Side-chain edits in a nanobody modelled against flagellar protein FlaF

The starting design was a 125-residue nanobody set against a largely helical surface of FlaF from an unclassified Hyphomicrobiales bacterium. All structures and outcomes described here were computed, and none comes from an assay.

Target sequence: MSYGVSAYSKAKTTAELSPRELEATLLMKGAAKLESVKRDWDVRKGMDDALAYNRKLWTILVTSATDPTNPLPRKAKEDFGKLGVFVLQSLISLAAEPKIEQVNRLIEINATVASGLRN

Starting design: EVQLQASGGGFVQPGGSLRLSCAASGYTSSTYAIGWFRQAPGKEREFVSAIIDIDESYTYYADSVKGRFTISRDNSKNTVYLQMNSLRAEDTATYYCAPPKNLYDYSSASGYSYWGQGTQVTVSS

In silico complex, binder last:
């Protein structure tokens, strides 16, 4: 049993997460991967992995927001779709030209969206 | 337009096993999030199992198949498998795989837009 120090991340690798907990967990993991890259910005260890992870996640999330059968209010779907496009474009830009400020924005976006899902 | 192909169905006796495959067809599909549904004649399409596997796997099962079915993903082949053991007559159905529209409604048929051709599973003595 992995108890105490990293209980959050280890406890969340099981298949028992509710749908809303799952999305929030995946978003926070994306933020954590980006945060880890900042620890040594000259090296940016894990940058490719962090970018690929977030691209895969946000592609799924954007697809949901643009589906007309998605039950969310139309305005919310439109706003989330625009945010998702911004995130995906930012990930492409970061692959070409790393900027720590843009990494910070993506970390905040992931965390903010995840916070809105935890209810 | 169908991006995923379900295959591996067949005829099997009760208690038998089958492994279904859900593979990306064409140039763009990925299997990082996949749901399996099944539909028997005259019945609504019902949830069977789902996997979300971006870098760690999260798996989900309908109560009726827990302990008998196992969903998994092979990243190198971009394929999701549904291993069905201890099959019963009530498992007879056409099985479909599809990517979910979102991660919060993966267990409802309304959470999916695209259904390809299914694969028939028939469990009969």
């Amino acid at each position: 049993m992995s108890y105490g120090v990293s209980a959050y991340s280890k406890a969340k690798t099981t298949a028992e997460l509710s749908p809303r907990e799952l999305e929030a967990t995946l978003l926070m993991k994306g933020a954590a991967k980006l945060e880890s890259v900042k620890r040594d910005w000259d090296v940016r260890k894990g940058m490719d992995d962090a970018l690929a992870y977030n691209r895969k996640l946000w592609t799924i999330l954007v697809t949901s927001a643009t589906d007309p059968t998605n039950p969310l209010p139309r305005k919310a779907k439109e706003d989330f779709g625009k945010l998702g496009v911004f995130v995906l474009q930012s990930l492409i830009s970061l692959a070409a030209e790393p900027k720590i400020e843009q990494v910070n924005r993506l970390i905040e976006i992931n965390a903010t969206v995840a916070s809105g899902l935890r209810n | 337009e169908v991006q995923l192909q379900a295959s591996g169905g067949g005829f099997v006796q009760p208690g038998g096993s089958l492994r279904l495959s859900c593979a990306a067809s064409g140039y763009t599909s990925s299997t990082y999030a996949i749901g399996w549904f099944r539909q028997a004649p005259g019945k609504e399409r019902e949830f069977v199992s789902a996997i979300i596997d971006i870098d760690e796997s999260y798996t989900y099962y309908a109560d009726s198949v827990k302990g008998r079915f196992t969903i998994s993903r092979d990243n190198s082949k971009n394929t999701v498998y549904l291993q069905m053991n201890s099959l019963r007559a009530e498992d007879t159905a056409t099985y479909y795989c599809a990517p979910p529209k979102n991660l919060y409604d993966y267990s409802s048929a309304s959470g999916y837009s695209y259904w390809g051709q299914g694969t028939q599973v028939t469990v009969s003595s």

Residues are numbered sequentially along each chain, without an antibody numbering scheme. The binder's CDR2 loop lay against target Leu22, Leu26, Tyr53 and Leu57 and formed salt bridges with Lys29 and Lys33. CDR1 met target Lys56, while CDR3 reached from target Pro19 across Ile60 and Ser64 to the loop bearing Asp67 and Pro71. Each candidate was made from, and compared with, the best design so far, called the reference.

The first candidate combined Tyr58Phe and Leu103Met. Binder Tyr58 had rested on target Leu17, Leu22 and Leu26, and Leu103 on target Glu23 and Ile60. With these edits, the target was predicted to be held more weakly. No reliable pose emerged, so the loss of a hydroxyl could not be separated from the exchange of a branched side chain for a more flexible one.

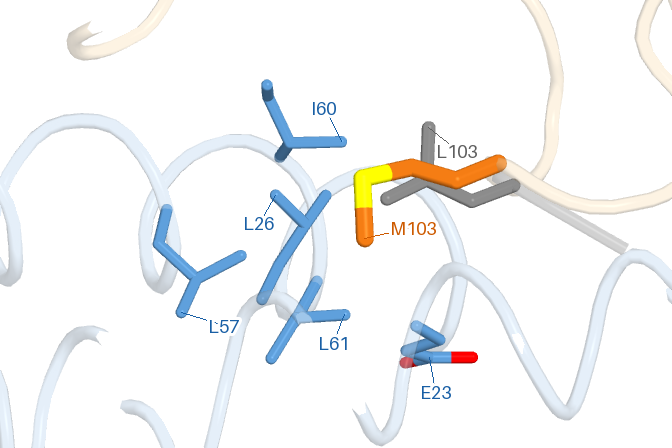
Leu103Met near target Glu23, Ile60 and Leu61, with the old side chain gray, the new one orange and target residues blue. Dashes in these pictures mark polar contacts in a single prediction; some don't hold up in repeat predictions, and the text doesn't count them.

Tyr32Leu replaced a CDR1 residue that both packed against and hydrogen-bonded to target Lys56. Of the two designs, the better predicted binder was the reference. The candidate could not be placed with confidence. Leucine lacks both the flat ring and the hydroxyl, either of which may have helped seat CDR1.

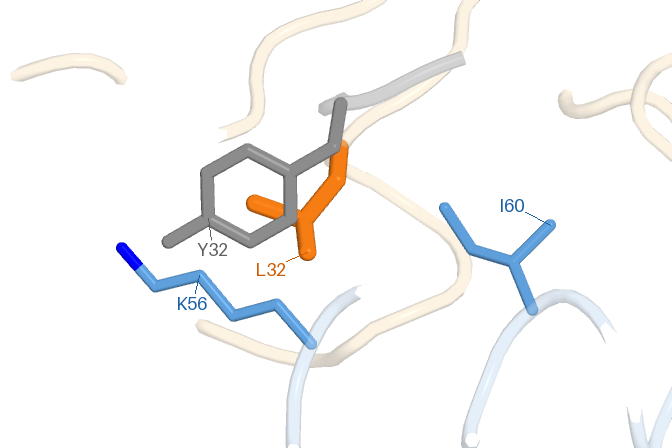
Tyr32Leu beside target Lys56 and Ile60.

Ile52Val shortened a CDR2 side chain that lay against target Leu22. The computed call for this edit was that binding went up, and the candidate became the reference. Valine kept the same contact with one carbon fewer, so the contacts did not explain the gain.

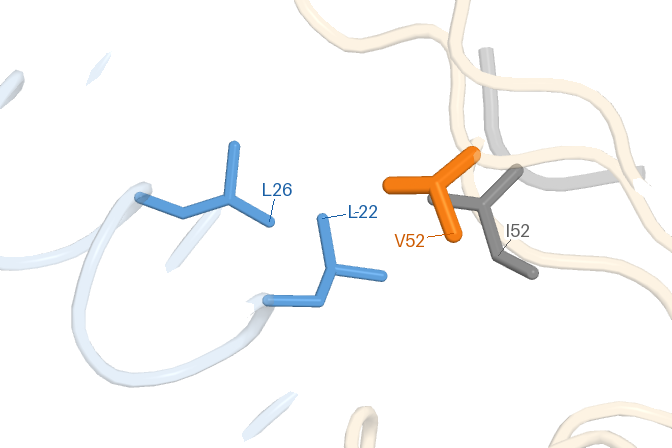
Ile52Val beside target Leu22 and Leu26.

Pro100Ala, Lys101Arg and Asn102Leu came together in CDR3. Pro100 had no lasting contact, Lys101 engaged target Ser64, Asp67 and Thr69, and Asn102 only grazed target Glu23 and Ser64. The edits rendered the binder more potent in predicted binding and were carried forward. In a shifted pose, Ala100 stayed clear and Arg101 only brushed the target, but Leu102 packed on target Glu23, Ile60 and Leu61, with a backbone hydrogen bond to Ser64. Binder Leu103 left Glu23 for target Leu61, Ala65 and Phe80. Better coverage of this nonpolar patch plausibly helped, though no edit could be credited alone.

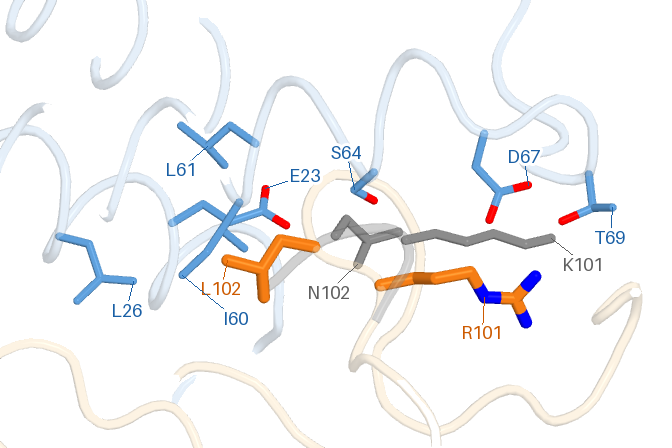
Asn102Leu and Lys101Arg near target Glu23, Ile60, Leu61, Ser64 and Thr69.

Arg101Lys reversed one of those edits, at a residue lightly touching target Ser64 and Thr69. When the binder took it on, predicted engagement was severely impaired. Lysine formed a salt bridge with target Asp67, but binder Leu102 lost target Leu61, and binder Asp55 came near the like-charged target Asp49. Arginine therefore mattered in this loop, perhaps by permitting better packing next door.

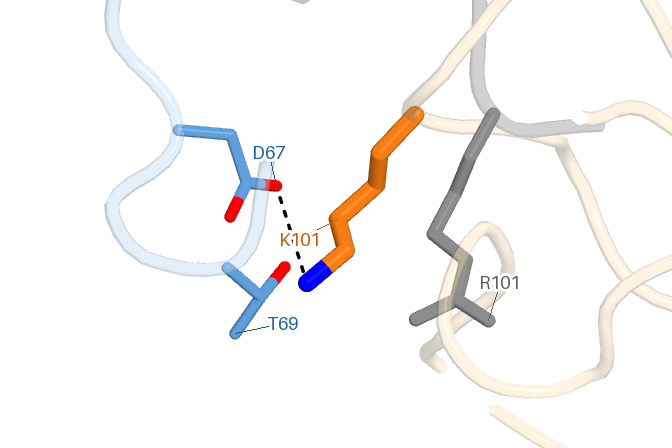
Arg101Lys near target Asp67 and Thr69, with the old binder laid onto the new pose.

The next candidate paired Glu56Trp with Gly111Gln. Binder Glu56 had formed a salt bridge with target Lys29, and Gly111 had skimmed target Thr69. With this pair, the target was expected to be held far more weakly. Trp56 found no stable partner, and Gln111 remained marginal. The pose moved, giving binder Asp53 a salt bridge with target Lys56 but separating binder Asp55 from target Lys33 and Tyr53. Removing an acid near the target's lysines may have been costly, although replacing glycine could also have strained CDR3.

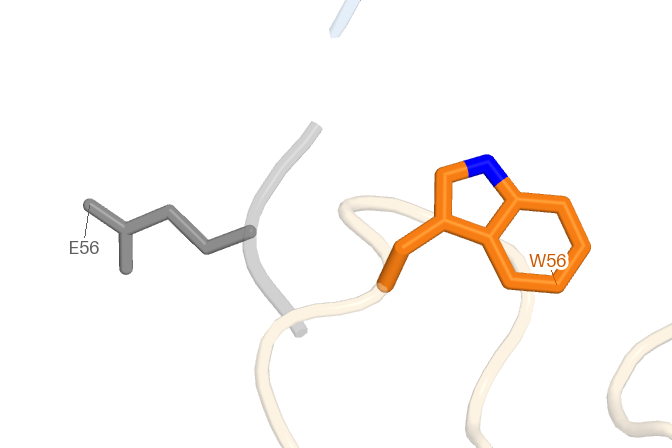
Glu56Trp, with the old binder laid onto the new pose and no target residue close enough to draw.

Asp55Tyr was tested with Asp105Leu. Binder Asp55 had bridged target Lys29 and Lys33 and packed on Tyr53, whereas Asp105 scarcely reached target Pro19. Between reference and candidate, the predictions favored the reference by a wide margin. No dependable pose was found. The lost charge pairing at position 55 was the likelier cause, though it was not isolated.

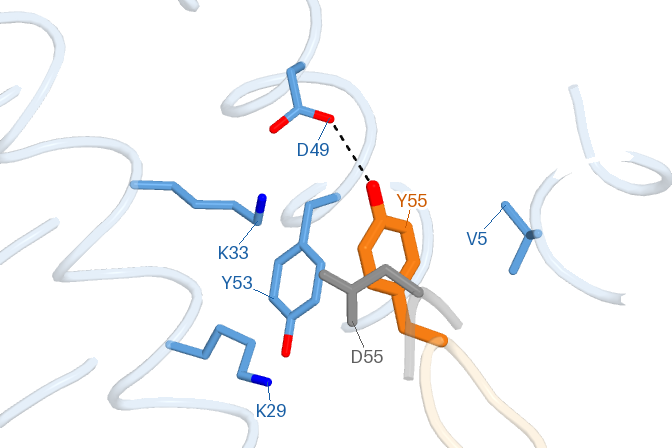
Asp55Tyr among target Lys29, Lys33, Asp49 and Tyr53.

Asp55Gln changed the same lysine-bridging residue, alongside Thr59Ile at a binder position that grazed target Thr13. The call from the model was that binding went down. Gln55 still packed on target Tyr53 and hydrogen-bonded to Lys29, Lys33 and Asp49, while Ile59 stayed peripheral. Neutral hydrogen bonds apparently did not replace the salt bridges. Both substitutions of Asp55 were consistent with a need for negative charge, although each had a companion edit.

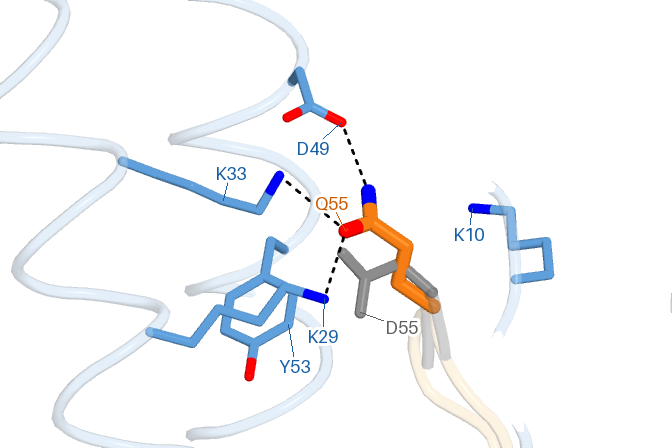
Asp55Gln among target Lys29, Lys33, Asp49 and Tyr53.

Tyr104Ile altered a CDR3 residue resting on target Pro71. It left the binder about as potent as before in predicted binding, and the reference was retained. Isoleucine rested on the same proline, suggesting that nonpolar surface sufficed there without an aromatic ring.

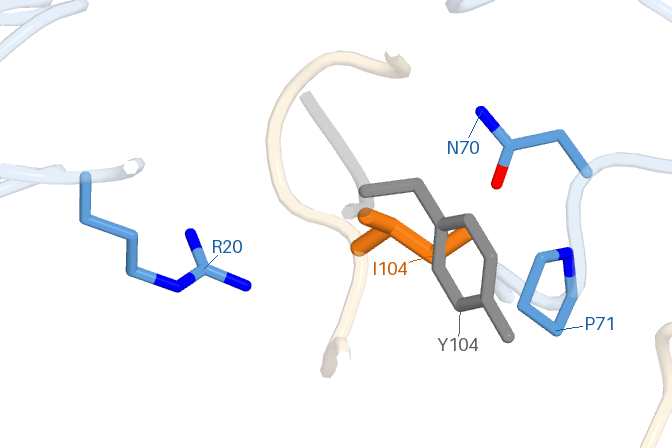
Tyr104Ile near target Arg20, Asn70 and Pro71.

Leu102Tyr, Tyr104Asp and Tyr106Gly were then combined. Binder Leu102 had contacted target Glu23, Ile60, Leu61 and Ser64, while Tyr104 and Tyr106 covered target Pro71 and Pro19, respectively. Once the binder took on these edits, its modelled engagement was greatly impaired, and no credible pose remained. Crowding at 102, a charge against proline at 104 and a missing side chain at 106 could each have contributed.

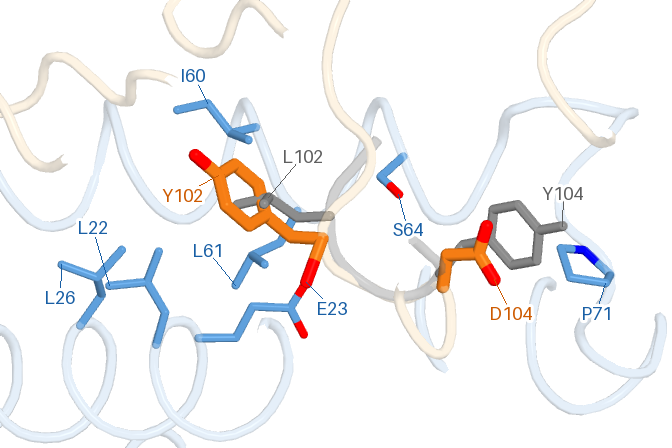
Leu102Tyr and Tyr104Asp near target Glu23, Ile60, Leu61, Ser64 and Pro71.

Asp53Glu and Ser57Pro changed CDR2 residues that had no persistent target contact. With both adopted, the target was predicted to be held more tightly, and this became the reference. Neither new side chain made steady contact. Elsewhere, binder Tyr58 regained target Leu17 and Arg101 hydrogen-bonded to target Thr69, while Leu102 lost its backbone bond to target Ser64. The benefit was presumably indirect, perhaps through proline restraining the loop.

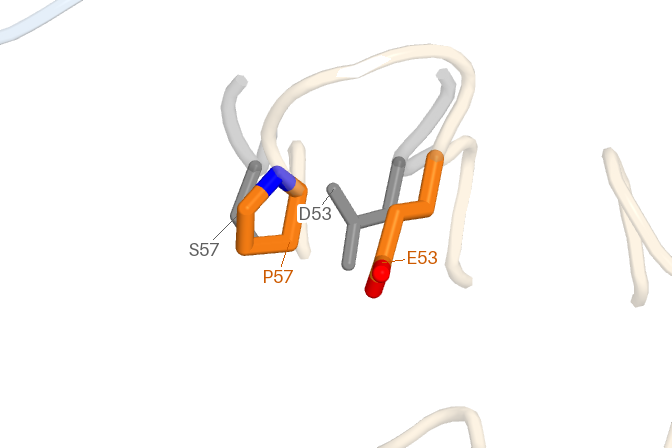
Ser57Pro and Asp53Glu, with no target residue near enough to draw.

Ser29Phe was paired with Val52Ile, which restored the original residue. Binder Ser29 had no regular partner, and Val52 lay on target Leu22. Of the two designs, the better predicted binder was the candidate, which became the reference. Phe29 made no steady contact, but the pose shifted and Ile52 now packed on target Leu26 and Ile60. Binder Thr31 reached target Thr59, Tyr32 moved from target Lys56 and Ile60 to Thr63, and Glu53 gained a backbone hydrogen bond with target Lys56. Since valine had earlier been favored, the best size at 52 may depend on the pose, or Phe29 may have supplied the gain.

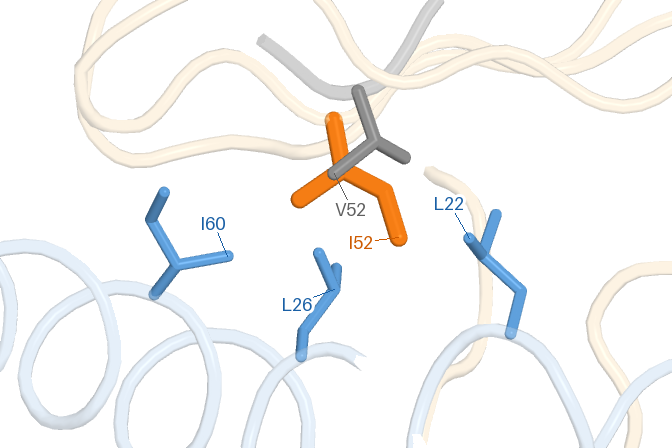
Val52Ile near target Leu22, Leu26 and Ile60.

Ser30Thr came with Leu102Gln. Binder Ser30 had brushed target Lys56 and Ile60. Leu102 had packed on target Glu23, Leu61 and Ser64, with backbone hydrogen bonds to Ser64 and Asn70. The computed call was that binding fell sharply. Thr30 had no lasting contact, Gln102 retained only packing on Ser64, and binder Tyr32 and Ile52 slid back to their earlier partners. A polar amide probably suited the surface around target Leu61 poorly, although Ser30Thr was not tested separately.

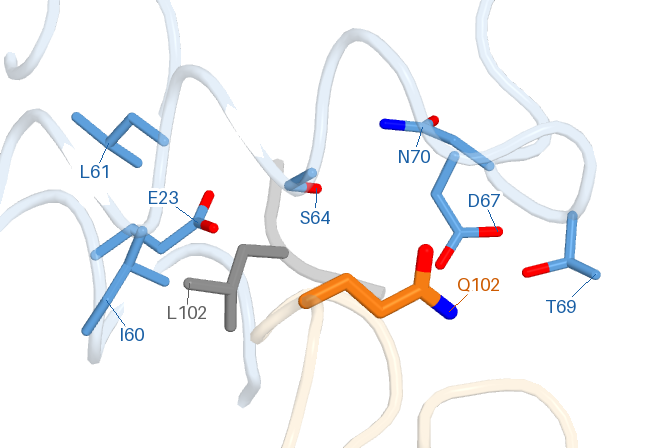
Leu102Gln near target Glu23, Leu61, Ser64 and Asn70.

Ser30Phe enlarged that same binder serine, at the fringe of target Lys56 and Ile60. The edit rendered the binder neither clearly more nor less potent in predicted binding and was not kept. The ring only skimmed Lys56, suggesting room for bulk but little to gain from it.

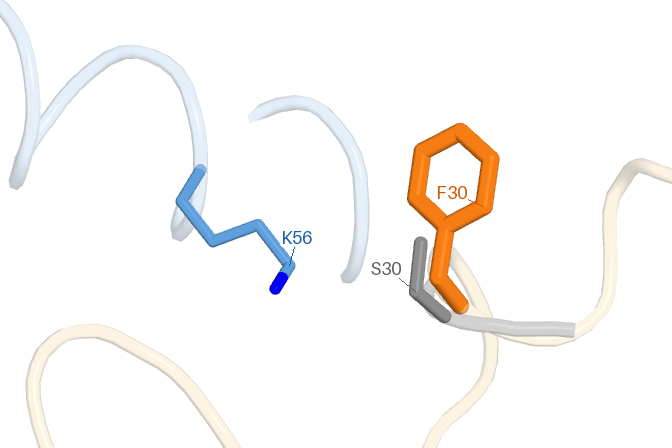
Ser30Phe beside target Lys56.

Thr31Met, Leu102Phe and Tyr106Ile formed another candidate. Binder Thr31 had rested on target Thr59, and Leu102 on target Glu23, Leu61 and Ser64. Tyr106 had packed on target Pro19 and Glu23 and hydrogen-bonded to the Pro19 backbone. With these edits taken on, expected engagement was heavily impaired. Met31 kept its contact and Phe102 stayed on Glu23 and Leu61, but Ile106 retained only the Pro19 packing. Binder Ala100, Arg101 and Ser107 also lost contacts. A bulkier 102 or the missing tyrosine at 106 may have unseated CDR3.

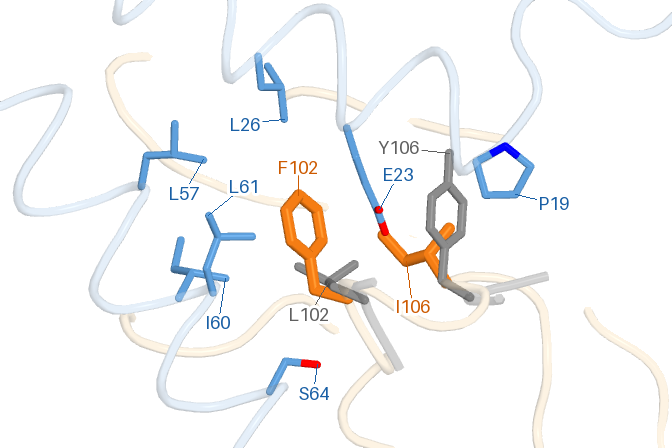
Leu102Phe and Tyr106Ile near target Pro19, Glu23, Leu61 and Ser64.

Tyr27Trp, Leu102Pro and Tyr104Leu were introduced together. Binder Tyr27 had no steady contact, Leu102 sat on target Glu23, Leu61 and Ser64, and Tyr104 covered target Pro71 and Leu72, with a backbone hydrogen bond to Arg20. With these adopted, the target was predicted to be held much more weakly. Trp27 stayed clear, Leu104 kept the packing without the Arg20 bond, and Pro102 lost Leu61 and the bond to target Asn70. Binder Ala100 and Tyr106 also lost hydrogen bonds. Because position 104 had tolerated isoleucine, the short, rigid proline was the leading suspect.

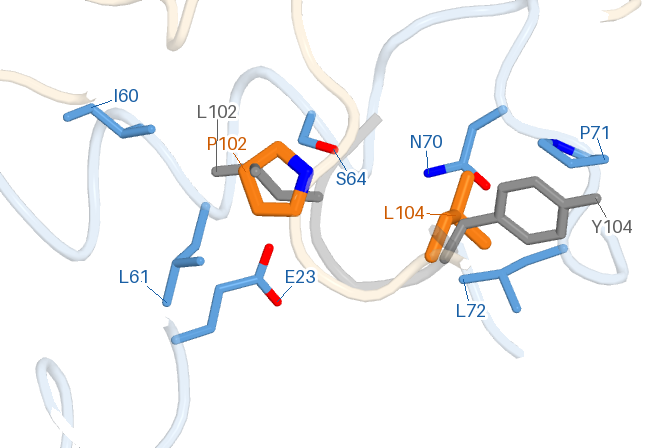
Leu102Pro and Tyr104Leu near target Glu23, Leu61, Ser64, Pro71 and Leu72.

Tyr27Trp was also tested alone, again replacing a binder residue with no steady contact. Neither candidate nor reference was clearly the better predicted binder, so the reference stood. Tryptophan likewise stayed off the target, which pointed to the CDR3 edits as the source of the preceding loss.

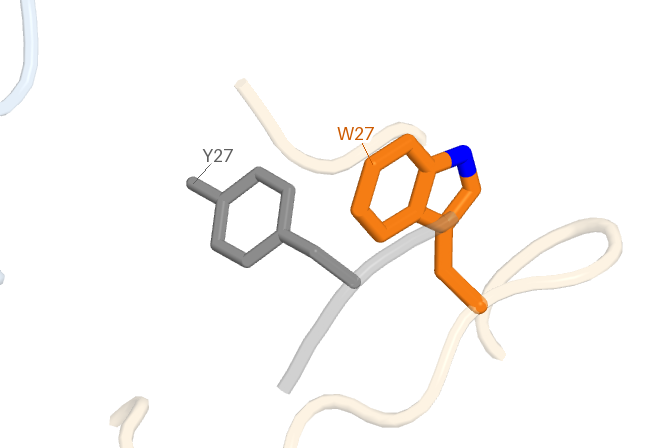
Tyr27Trp, with the old binder laid onto the new pose and no target residue within drawing range.

The best design overall carried Ser29Phe, Asp53Glu, Ser57Pro, Pro100Ala, Lys101Arg and Asn102Leu. It was predicted to bind far better than the starting design, with a confidently modelled interface.

Final design: EVQLQASGGGFVQPGGSLRLSCAASGYTFSTYAIGWFRQAPGKEREFVSAIIEIDEPYTYYADSVKGRFTISRDNSKNTVYLQMNSLRAEDTATYYCAPARLLYDYSSASGYSYWGQGTQVTVSS

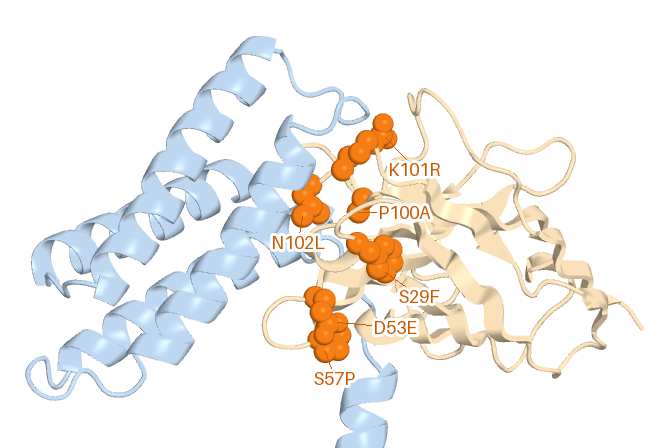
The final complex, with the target pale blue, the binder pale orange and side chains differing from the start as orange spheres.

For this target, the predictions favored a CDR3 with leucines at binder positions 102 and 103, covering target Leu61 and reaching Phe80 and Leu117, supported by backbone hydrogen bonds to Arg20, Glu23, Ser64 and Asn70. Arginine was preferred to lysine at binder position 101. Position 104 accepted tyrosine or isoleucine against target Pro71, and the best designs kept Tyr106 on target Pro19. In the other loops, the predictions favored tyrosine at binder position 32, a branched nonpolar residue at 52 and aspartate at 55, facing target Lys29. Binder Ile54 and Tyr58 completed the packing around target Leu26.

The changes to avoid, by these predictions, were removing the acids at binder positions 55 and 56 and placing polar, aromatic or proline residues at 102, although that evidence came from combined edits. Added bulk at the peripheral positions 27 and 30 brought no predicted benefit.